Student: The target is a DUF2259 domain-containing protein from the Rhizobium/Agrobacterium group.

Target sequence: MKKAGFFLSLITSGAACFAAPAHAGDIAAFQTIGFSKDGSVYAFEEYGVQDGSGFAYSNIYVIDTVKDTYLEGTPIRVLVKDEAVGVGAARAQALEKAAPLIEQHRLADNPGLLAAFNPVSDASGNPYQISYYAYAAAPPFGSPYRLGLEEVMQPAGEKCSSWTERSSTFKLKMLLQDGKNSDRIVYDEQRAPESRGCVTGYRLGGVVTHQGFGSNLHMALVTVLQHGFEGQNGRWIAVPVRP

Starting nanobody: EVQLVESGGGLVQPGGSLRLSCAASGFTFSKSLMSWVRQAPGKGLEWIGNIRQTGKAGYNPSLKSLVTISRDNSKNTLYLQMNSLRAEDTATYYCARYEFDPNDSYDDPLDGLKYWGQGTTVTVSS

A model of the two together, with the target as the first chain:
């Protein structure tokens, strides 16, 4: 059989065909830490490995949910400047620094409910809408909610003008509230803070609900997409919403 | 004292190639995250790319097909290979070293560049 003579072309092309495609740079993982019993404090962590450096990081955010501000001494940010050290060490260091606040507010006792999760890797997810129930029950208890995210374009700041002429802020709307259609604005960001970097977009990334008796506190999770080293980075923010 | 000295700049014709070098001293080069940055006349800084202590390089997507960053840790030297040069590649080219604040999560490629060379000028002209 004369077909055996051309194995060479098959071997040489196989290794080169699957050079990694362009991808999002460093999309942080999300983990809830918890709420104070009354819901006035919420904390979460994000962690990963930075695209450009290969350094593991962990950030812990502790939020006053009434004022929508960070507590004094937060965010806690850890960057381990050694590529051989994994994300577990960065997380451990950040949690150690956060331990006084976690203990003071008893956050570990009140984890809440991750009612919906919509990470960038979920190919079925809508980046601008999320539907959820406030409680975990089978069959469902209560009426569903829907949050919408609207990007609002703005001129890029001077720092980011080499990458884009435009940047964005966002609004959140309750599109469905307790079973009823709505267009109520529940968050309206007039200007993105400088700490947000060079924003390229937003994704509505999830909802964590406070499970206290009679609570109406829903933490809207948003993935902020940013210009990074070789691609977009993703970082998490949490916005208190009271439907 | 950290020192970074670029060399290899000069006049080159469009379509040409050039290799820049950066001689490093005063720190442990083999454990440092290094970068190349350029500044065209009258323009802002443009990040070209970086290189990790492992030798893994990352690039500005708009320049990725035109440049290659490499390092020789035994010679404490950082390199920039540029190919298919155009008039718009006329710039001063800087070697730079990252040094991060322990609490900084640096998301911008230009953040944390604390030590810079004097630069070497490349002129692309026919």
């Amino acid at each position: 059989m004369k077909k055996a003579g051309f194995f060479l072309s098959l071997i040489t092309s196989g290794a080169a065909c699957f050079a990694a495609p362009a991808h999002a740079g460093d999309i942080a993982a999300f983990q809830t830490i918890g709420f104070s019993k009354d819901g006035s404090v919420y904390a979460f962590e994000e962690y990963g490995v930075q695209d450009g450096s290969g350094f593991a990081y962990s950030n812990i955010y502790v939020i006053d949910t009434v004022k929508d501000t960070y507590l004094e001494g937060t965010p806690i940010r850890v960057l381990v400047k050694d590529e051989a050290v994994g994300v577990g060490a960065a997380r451990a260091q950040a949690l150690e620094k956060a331990a006084p606040l976690i203990e003071q507010h008893r956050l570990a006792d009140n984890p809440g409910l991750l009612a919906a999760f919509n990470p960038v890797s979920d190919a079925s997810g809508n980046p601008y809408q999320i539907s959820y129930y406030a409680y975990a029950a089978a069959p469902p208890f209560g009426s569903p909610y829907r949050l919408g995210l609207e990007e609002v374009m703005q001129p890029a700041g001077e720092k980011c003008s080499s990458w884009t002429e435009r940047s964005s802020t966002f609004k959140l709307k309750m599109l469905l509230q307790d079973g009823k259609n709505s267009d109520r604005i529940v968050y309206d960001e007039q200007r993105a803070p400088e700490s947000r970097g060079c924003v390229t977009g937003y994704r509505l990334g999830g909802v964590v609900t406070h499970q206290g008796f009679g609570s109406n506190l829903h933490m809207a999770l948003v993935t902020v997409l940013q210009h990074g080293f070789e691609g977009q980075n993703g970082r998490w923010i949490a916005v208190p919403v009271r439907p | 004292e950290v020192q970074l000295v670029e060399s290899g700049g000069g006049l080159v014709q469009p379509g040409g190639s050039l290799r820049l070098s950066c001689a490093a001293s005063g720190f442990t080069f083999s454990k440092s995250l290094m970068s190349w940055v350029r500044q065209a006349p009258g323009k802002g800084l443009e990040w070209i790319g970086n290189i990790r202590q492992t030798g893994k390089a990352g690039y500005n997507p708009s320049l990725k097909s035109l440049v290659t960053i490499s390092r020789d840790n035994s010679k404490n030297t950082l390199y920039l290979q540029m190919n298919s040069l155009r008039a718009e590649d006329t710039a001063t080219y800087y070697c730079a070293r990252y040094e991060f604040d322990p609490n900084d999560s640096y998301d911008d490629p230009l953040d944390g560049l604390k030590y810079w060379g004097q630069g070497t000028t490349v002129t692309v002209s026919s």

Tutor: All structures and binding effects here are computed, and would need experiments to confirm them.

Student: Numbering sequentially along each chain, would the binder edits Thr54 to Lys and Pro102 to Tyr be worth keeping?

Tutor: No, predicted binding declines, so the start remains the running best. In CDR2, Thr54 only grazes target Glu83, while Lys54 hydrogen-bonds to it through its own backbone. In CDR3, Tyr102 rests against target Val78 and Leu79, where proline made little contact. Binder Asp111 loses its salt bridge to target Lys159, but the contacts don't clearly explain the decline.

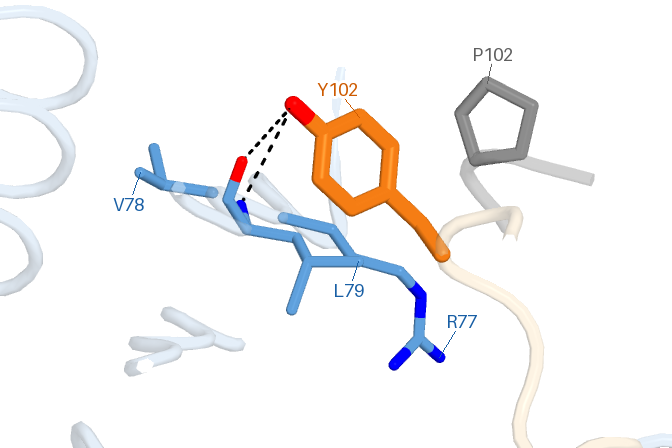
Pro102 to Tyr near target Arg77, Val78 and Leu79, with the old binder laid onto the new pose (old side chain gray, new orange, target blue). The close-ups each come from a single predicted structure, whose polar contacts are dashed; the discussion ignores those that don't recur across predictions.

Student: Should Gly58 to Ser with Tyr98 to Phe be avoided?

Tutor: Yes, predicted binding drops sharply. Gly58 in CDR2 brushes target Glu230, and Tyr98 in CDR3 lies against target Phe229. This candidate has no reliable pose, so either the added side chain or the missing hydroxyl could be responsible.

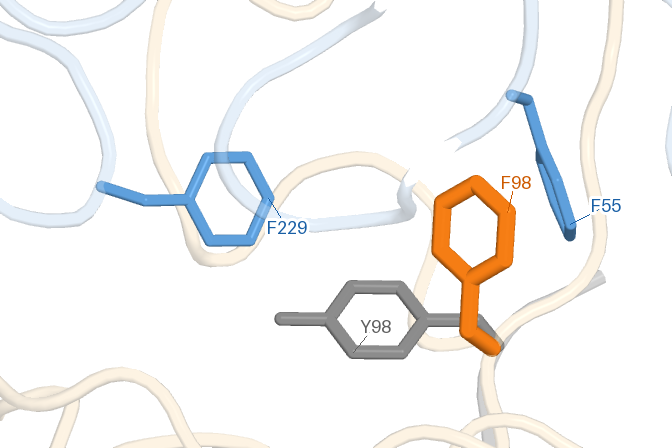
Tyr98 to Phe, overlaid on the earlier pose, near target Phe55 and Phe229.

Student: Frankly, are Leu33 to Val and Pro102 to Asp bad news for binding?

Tutor: No, good news: predicted binding rises, and this becomes the running best. Val33 in CDR1 keeps leucine's contact with target Ser53, and Asp102, like proline, only skims target Arg77 and Leu79. The gains lie elsewhere: binder Arg52 meets target Gly54, while binder Gln53 reaches target Phe55 and bonds to the Glu83 backbone. The smaller valine may let CDR2 settle closer, though neither edit is tested alone.

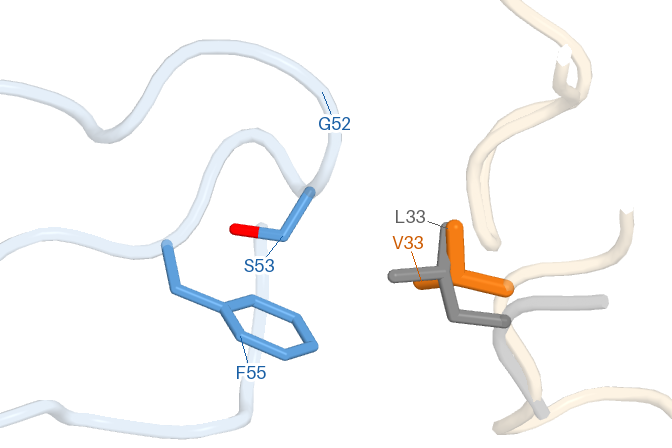
Leu33 to Val beside target Gly52, Ser53 and Phe55.

Student: If Asn50 to Glu and Lys56 to Val were adopted, would they be worth keeping?

Tutor: No, modelled binding declines steeply. In CDR2, Asn50 hydrogen-bonds to the backbone of target Gly52 and touches target Phe229, while Lys56 hardly reaches the target. A longer, charged glutamate may fit poorly at 50, but there is no dependable pose to check.

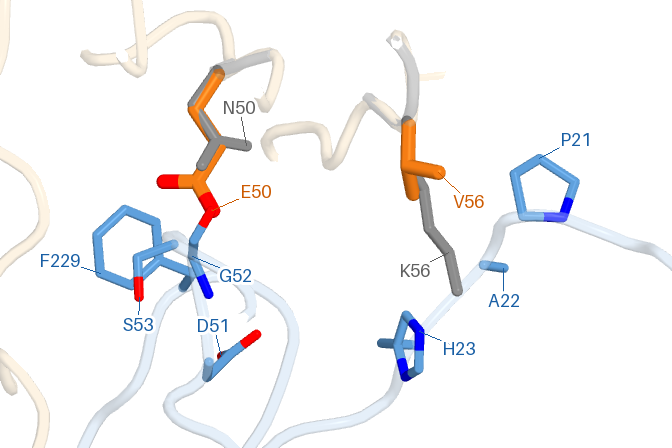
Asn50 to Glu and Lys56 to Val, overlaid on the earlier pose, near target Ala22, Gly52 and Phe229.

Student: Should Pro109 to Leu with Asp111 to Gln be avoided?

Tutor: Yes, expected binding drops. In CDR3, Pro109 sits against target Trp163 and Phe229; leucine keeps Phe229 but trades Trp163 for Gly228. Neutral Gln111 gives up the salt bridge to target Lys159, and binder Asp108 loses its hydrogen bond to Trp163. Proline's rigid ring may help hold this stretch in place.

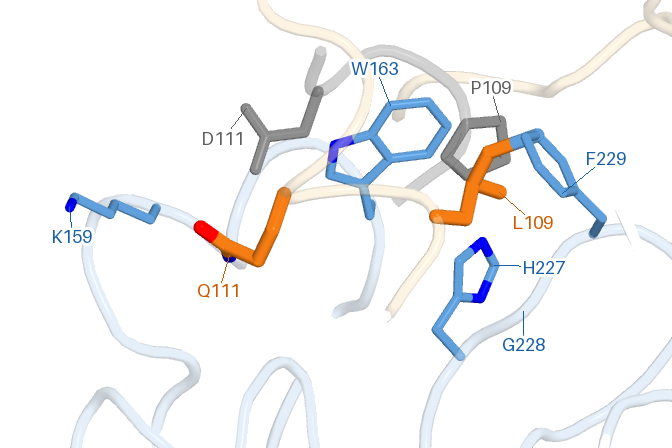
Pro109 to Leu and Asp111 to Gln near target Lys159, Trp163 and Phe229.

Student: Are Tyr106 to Asn and Leu110 to Tyr bad news?

Tutor: Yes, predicted binding suffers. In CDR3, Asn106 makes a backbone hydrogen bond to target Gln50, which tyrosine only grazed. Tyr110 keeps leucine's contact with target Trp163 and adds Phe229 and His227. But the pose shifts, and binder Gln53 and Thr54 lose bonds to target Glu83, which may outweigh those gains.

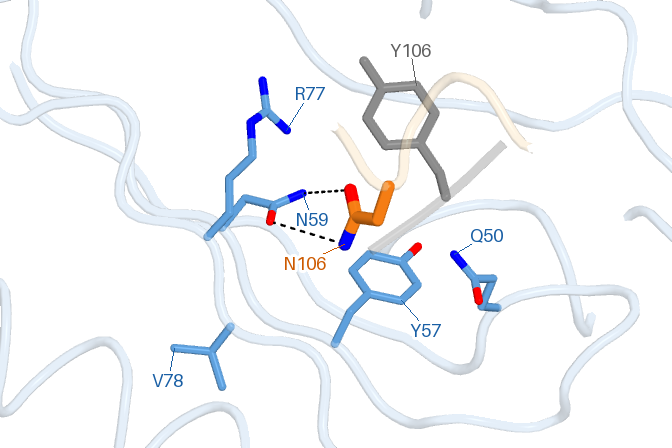
Tyr106 to Asn near target Gln50, Tyr57 and Arg77, with the old binder laid onto the new pose.

Student: Would Arg52 to Tyr and Tyr106 to Trp be worth adopting?

Tutor: No, computed binding falls a long way, and no trustworthy pose emerges. Tyr106 makes only light contact, but Arg52 in CDR2 bonds to the backbone of target Gly52, lies along Ser53 and Gly54, and forms a salt bridge with Glu83. Tyrosine cannot supply that positive charge, a plausible cause.

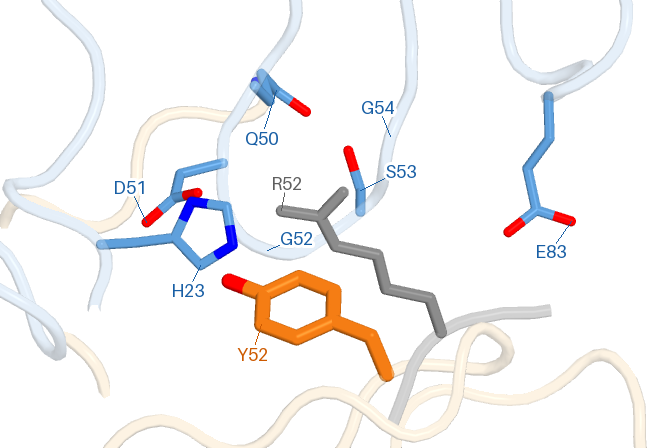
Arg52 to Tyr among target Gly52, Ser53, Gly54 and Glu83.

Student: Should Arg52 to Trp with Asp108 to Tyr be avoided?

Tutor: Yes, predicted binding drops heavily. Bulky rings replace both the arginine that pairs with target Glu83 and the CDR3 aspartate that hydrogen-bonds to target Trp163. Either loss could matter, and the candidate cannot be placed with confidence.

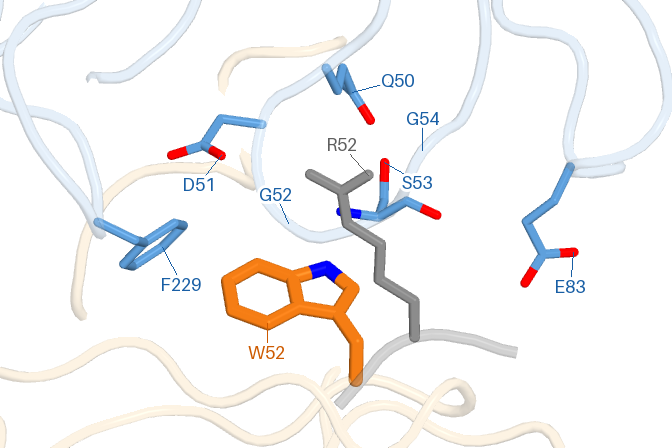
Arg52 to Trp near target Gly52, Ser53 and Glu83.

Student: Honestly, are Asp104 to Trp and Asp107 to Ser bad news?

Tutor: No, modelled binding rises, and both CDR3 edits join the running best. Asp107 only skirted target Gly197, Cys198 and His227; serine nestles against them and hydrogen-bonds with Cys198 and His227. A small, neutral hydroxyl probably fits near that backbone better than a carboxylate. Asp104 grazed target Gln50 and Trp104 has no stable partner, though it could contribute indirectly.

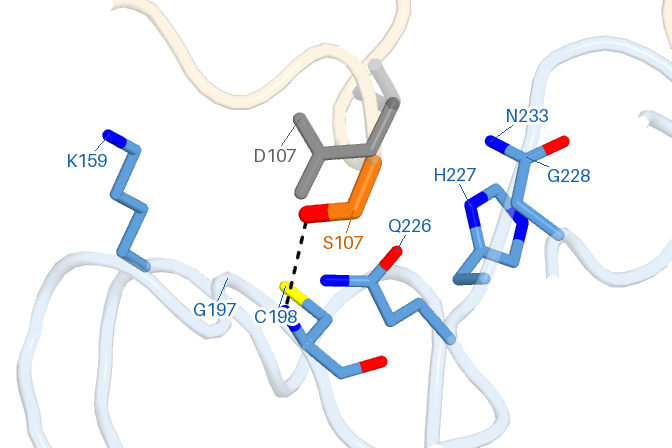
Asp107 to Ser beside target Gly197, Cys198 and His227.

Student: If Tyr98 to Asp and Asp102 to Gly were adopted, would they be worth keeping?

Tutor: No, expected binding declines sharply, with no credible pose. In the running best, Tyr98 contacts target Phe229 and Asp102 contacts target Arg77. Aspartate at 98 removes an aromatic surface, and glycine may loosen the loop.

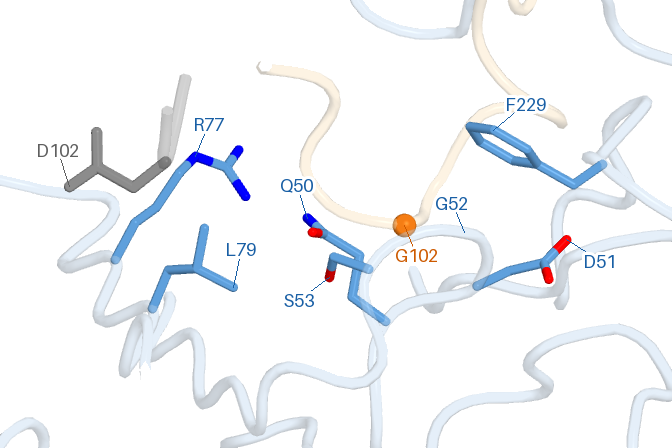
Asp102 to Gly, overlaid on the earlier pose, near target Arg77 and Leu79.

Student: Should Asn103 to Gln with Asp111 to Tyr be avoided?

Tutor: Not necessarily; the pair is predicted to be about neutral, and the running best stays. Either amide at 103 in CDR3 just brushes target Arg77. Tyr111 loses the salt bridge to target Lys159, suggesting that it is dispensable, although a new backbone bond from binder Asp101 to target Gln50 may compensate.

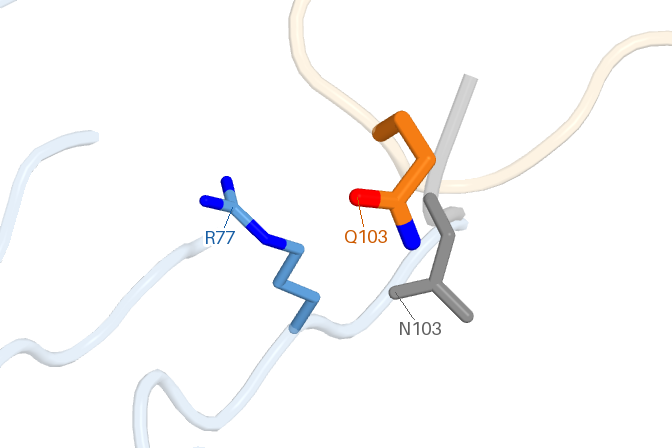
Asn103 to Gln beside target Arg77.

Student: Do Thr54 to Ser and Pro109 to Ser spell bad news?

Tutor: Yes, computed binding suffers. Ser54 retains threonine's hydrogen bonds to target Glu83, though not its packing. Pro109 fitted against target Trp163, His227 and Phe229, whereas serine only skims the latter two. The pose shifts and binder Ser107 loses its hydrogen bonds, so the missing proline looks the likelier cause.

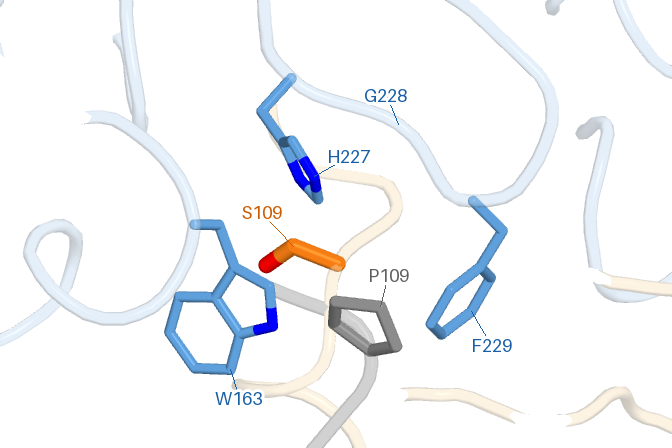
Pro109 to Ser near target Trp163, His227 and Phe229.

Student: Would Tyr98 to Glu and Asp101 to Gln be worth keeping?

Tutor: No, predicted binding declines. Glu98 scarcely reaches target Phe229, where tyrosine packed. In CDR3, Gln101 exchanges aspartate's faint contacts with target Leu79 and Lys81 for a backbone bond to target Gln50, but binder Ser107 again loses its bonds. An acid seems a poor partner for Phe229's nonpolar ring.

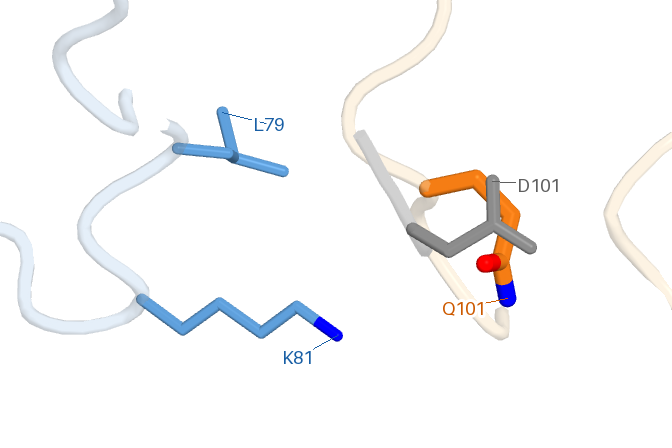
Asp101 to Gln near target Leu79 and Lys81.

Student: Should Tyr59 to Gln with Asp101 to Phe be avoided?

Tutor: Yes, modelled binding drops. In CDR2, Tyr59's backbone bonds to target Glu230, while Gln59 holds no lasting contact, so the ring may help position that backbone. Phe101, like aspartate, merely grazes target Lys81. Binder Ser107 and Pro109 also lose contacts with target His227.

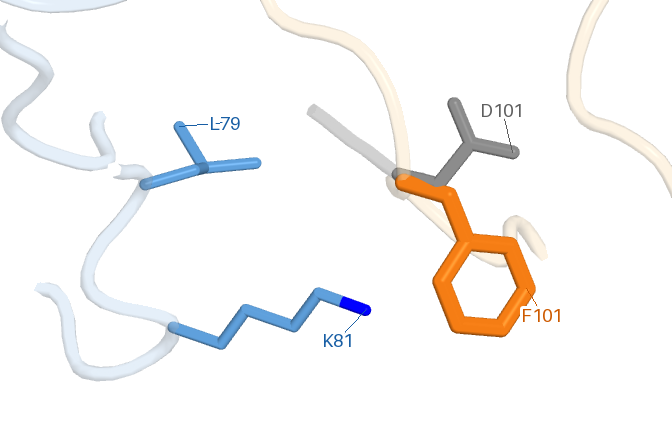
Asp101 to Phe near target Leu79 and Lys81.

Student: Plainly put, are Arg52 to Leu and Gln53 to Ile bad news?

Tutor: Yes, predicted binding suffers badly. Arg52 and Gln53 held target Glu83 through a salt bridge and hydrogen bonds, which hydrocarbon side chains cannot form. In a shifted pose, Leu52 lies against target Phe229 and Glu230, and Ile53 finds no consistent partner. This suggests that CDR2's polar contacts orient the binder.

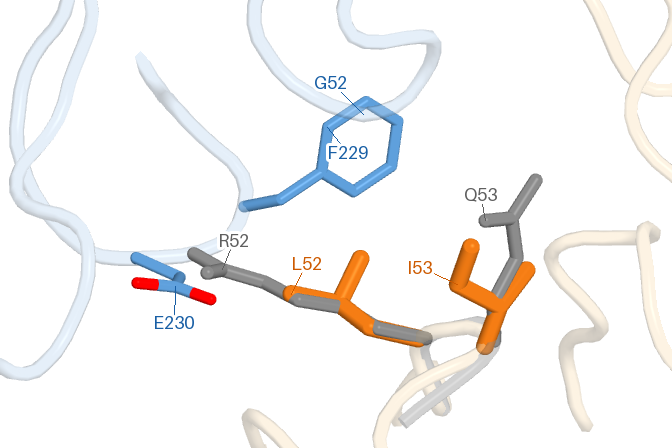
Arg52 to Leu and Gln53 to Ile with target Gly52, Phe229 and Glu230, the old binder laid onto the new pose.

Student: If Asn50 to Ile and Tyr106 to Ser were adopted, would they be worth keeping?

Tutor: No, expected binding declines steeply. Ile50 still touches target Gly52 and Phe229 but lacks asparagine's hydrogen bond. Position 106 moves from target Gln50 to Phe229, and binder Ser107 and Pro109 lose contacts with target His227. Packing alone may be insufficient at 50, though the edit at 106 could share the blame.

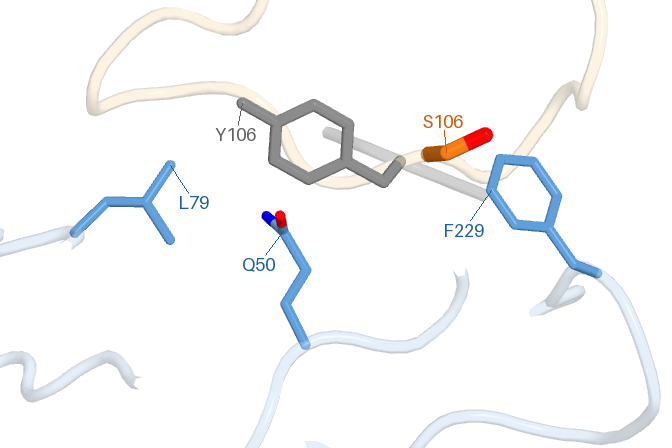
Tyr106 to Ser near target Gln50, Leu79 and Phe229.

Student: Should Thr54 to Ser with Asp102 to Pro be avoided?

Tutor: No, the pair boosts predicted binding, and both edits are kept. Ser54 preserves the hydrogen bonds to target Glu83, and Pro102, the starting residue, meets target Arg77 as aspartate did. Binder Phe100 regains target Phe55. Proline may steady CDR3, but the contacts don't separate the two edits.

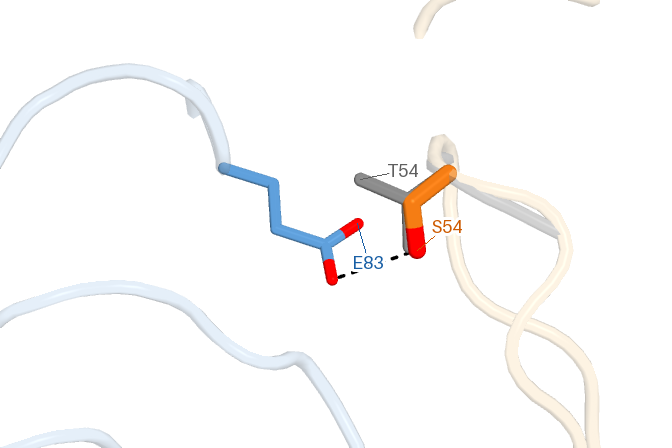
Thr54 to Ser beside target Glu83, with the old binder laid onto the new pose.

Student: Which candidate is best overall?

Tutor: That last one, which is predicted to bind far better than the start, with a confidently modelled interface. It carries Leu33 to Val, Thr54 to Ser, Asp104 to Trp and Asp107 to Ser.

Final sequence: EVQLVESGGGLVQPGGSLRLSCAASGFTFSKSVMSWVRQAPGKGLEWIGNIRQSGKAGYNPSLKSLVTISRDNSKNTLYLQMNSLRAEDTATYYCARYEFDPNWSYSDPLDGLKYWGQGTTVTVSS

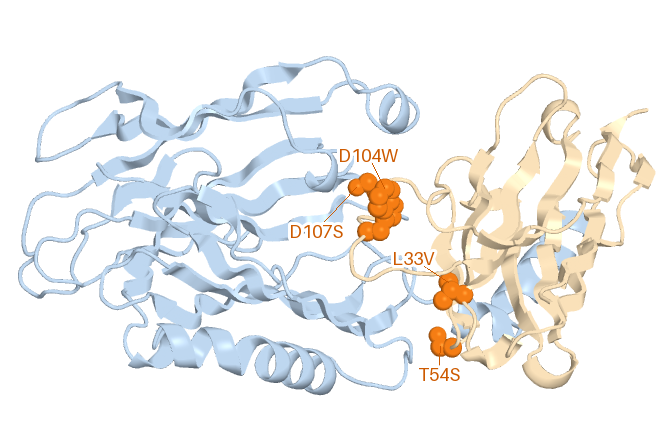
The final complex, with the target pale blue, the binder pale orange and side chains that differ from the start as orange spheres.

Student: So what does this target want from a binder?

Tutor: The predictions favor a polar CDR2: positively charged Arg52, Gln53 and a small hydroxyl side chain at 54 around target Glu83, with Asn50 bonding to the backbone of target Gly52. They also favor rings against the target's aromatic residues: framework Trp47 and Tyr98 on Phe229, Phe100 on Phe55, and Pro109 on Trp163 and Phe229. Small side chains appear to suit position 33, beside target Ser53, and position 107, where serine bonds to target Cys198 and His227. Binder Tyr59 adds a backbone bond to target Glu230, while Asp111's salt bridge looks less important.

They disfavor aromatic or aliphatic replacements for Arg52, acids at 98, and giving up Asn50 or Pro109. Because the edits come in pairs, these preferences are inferences. New contacts tend not to help predicted binding when the hydrogen bonds at target Glu83 or His227 are lost in exchange.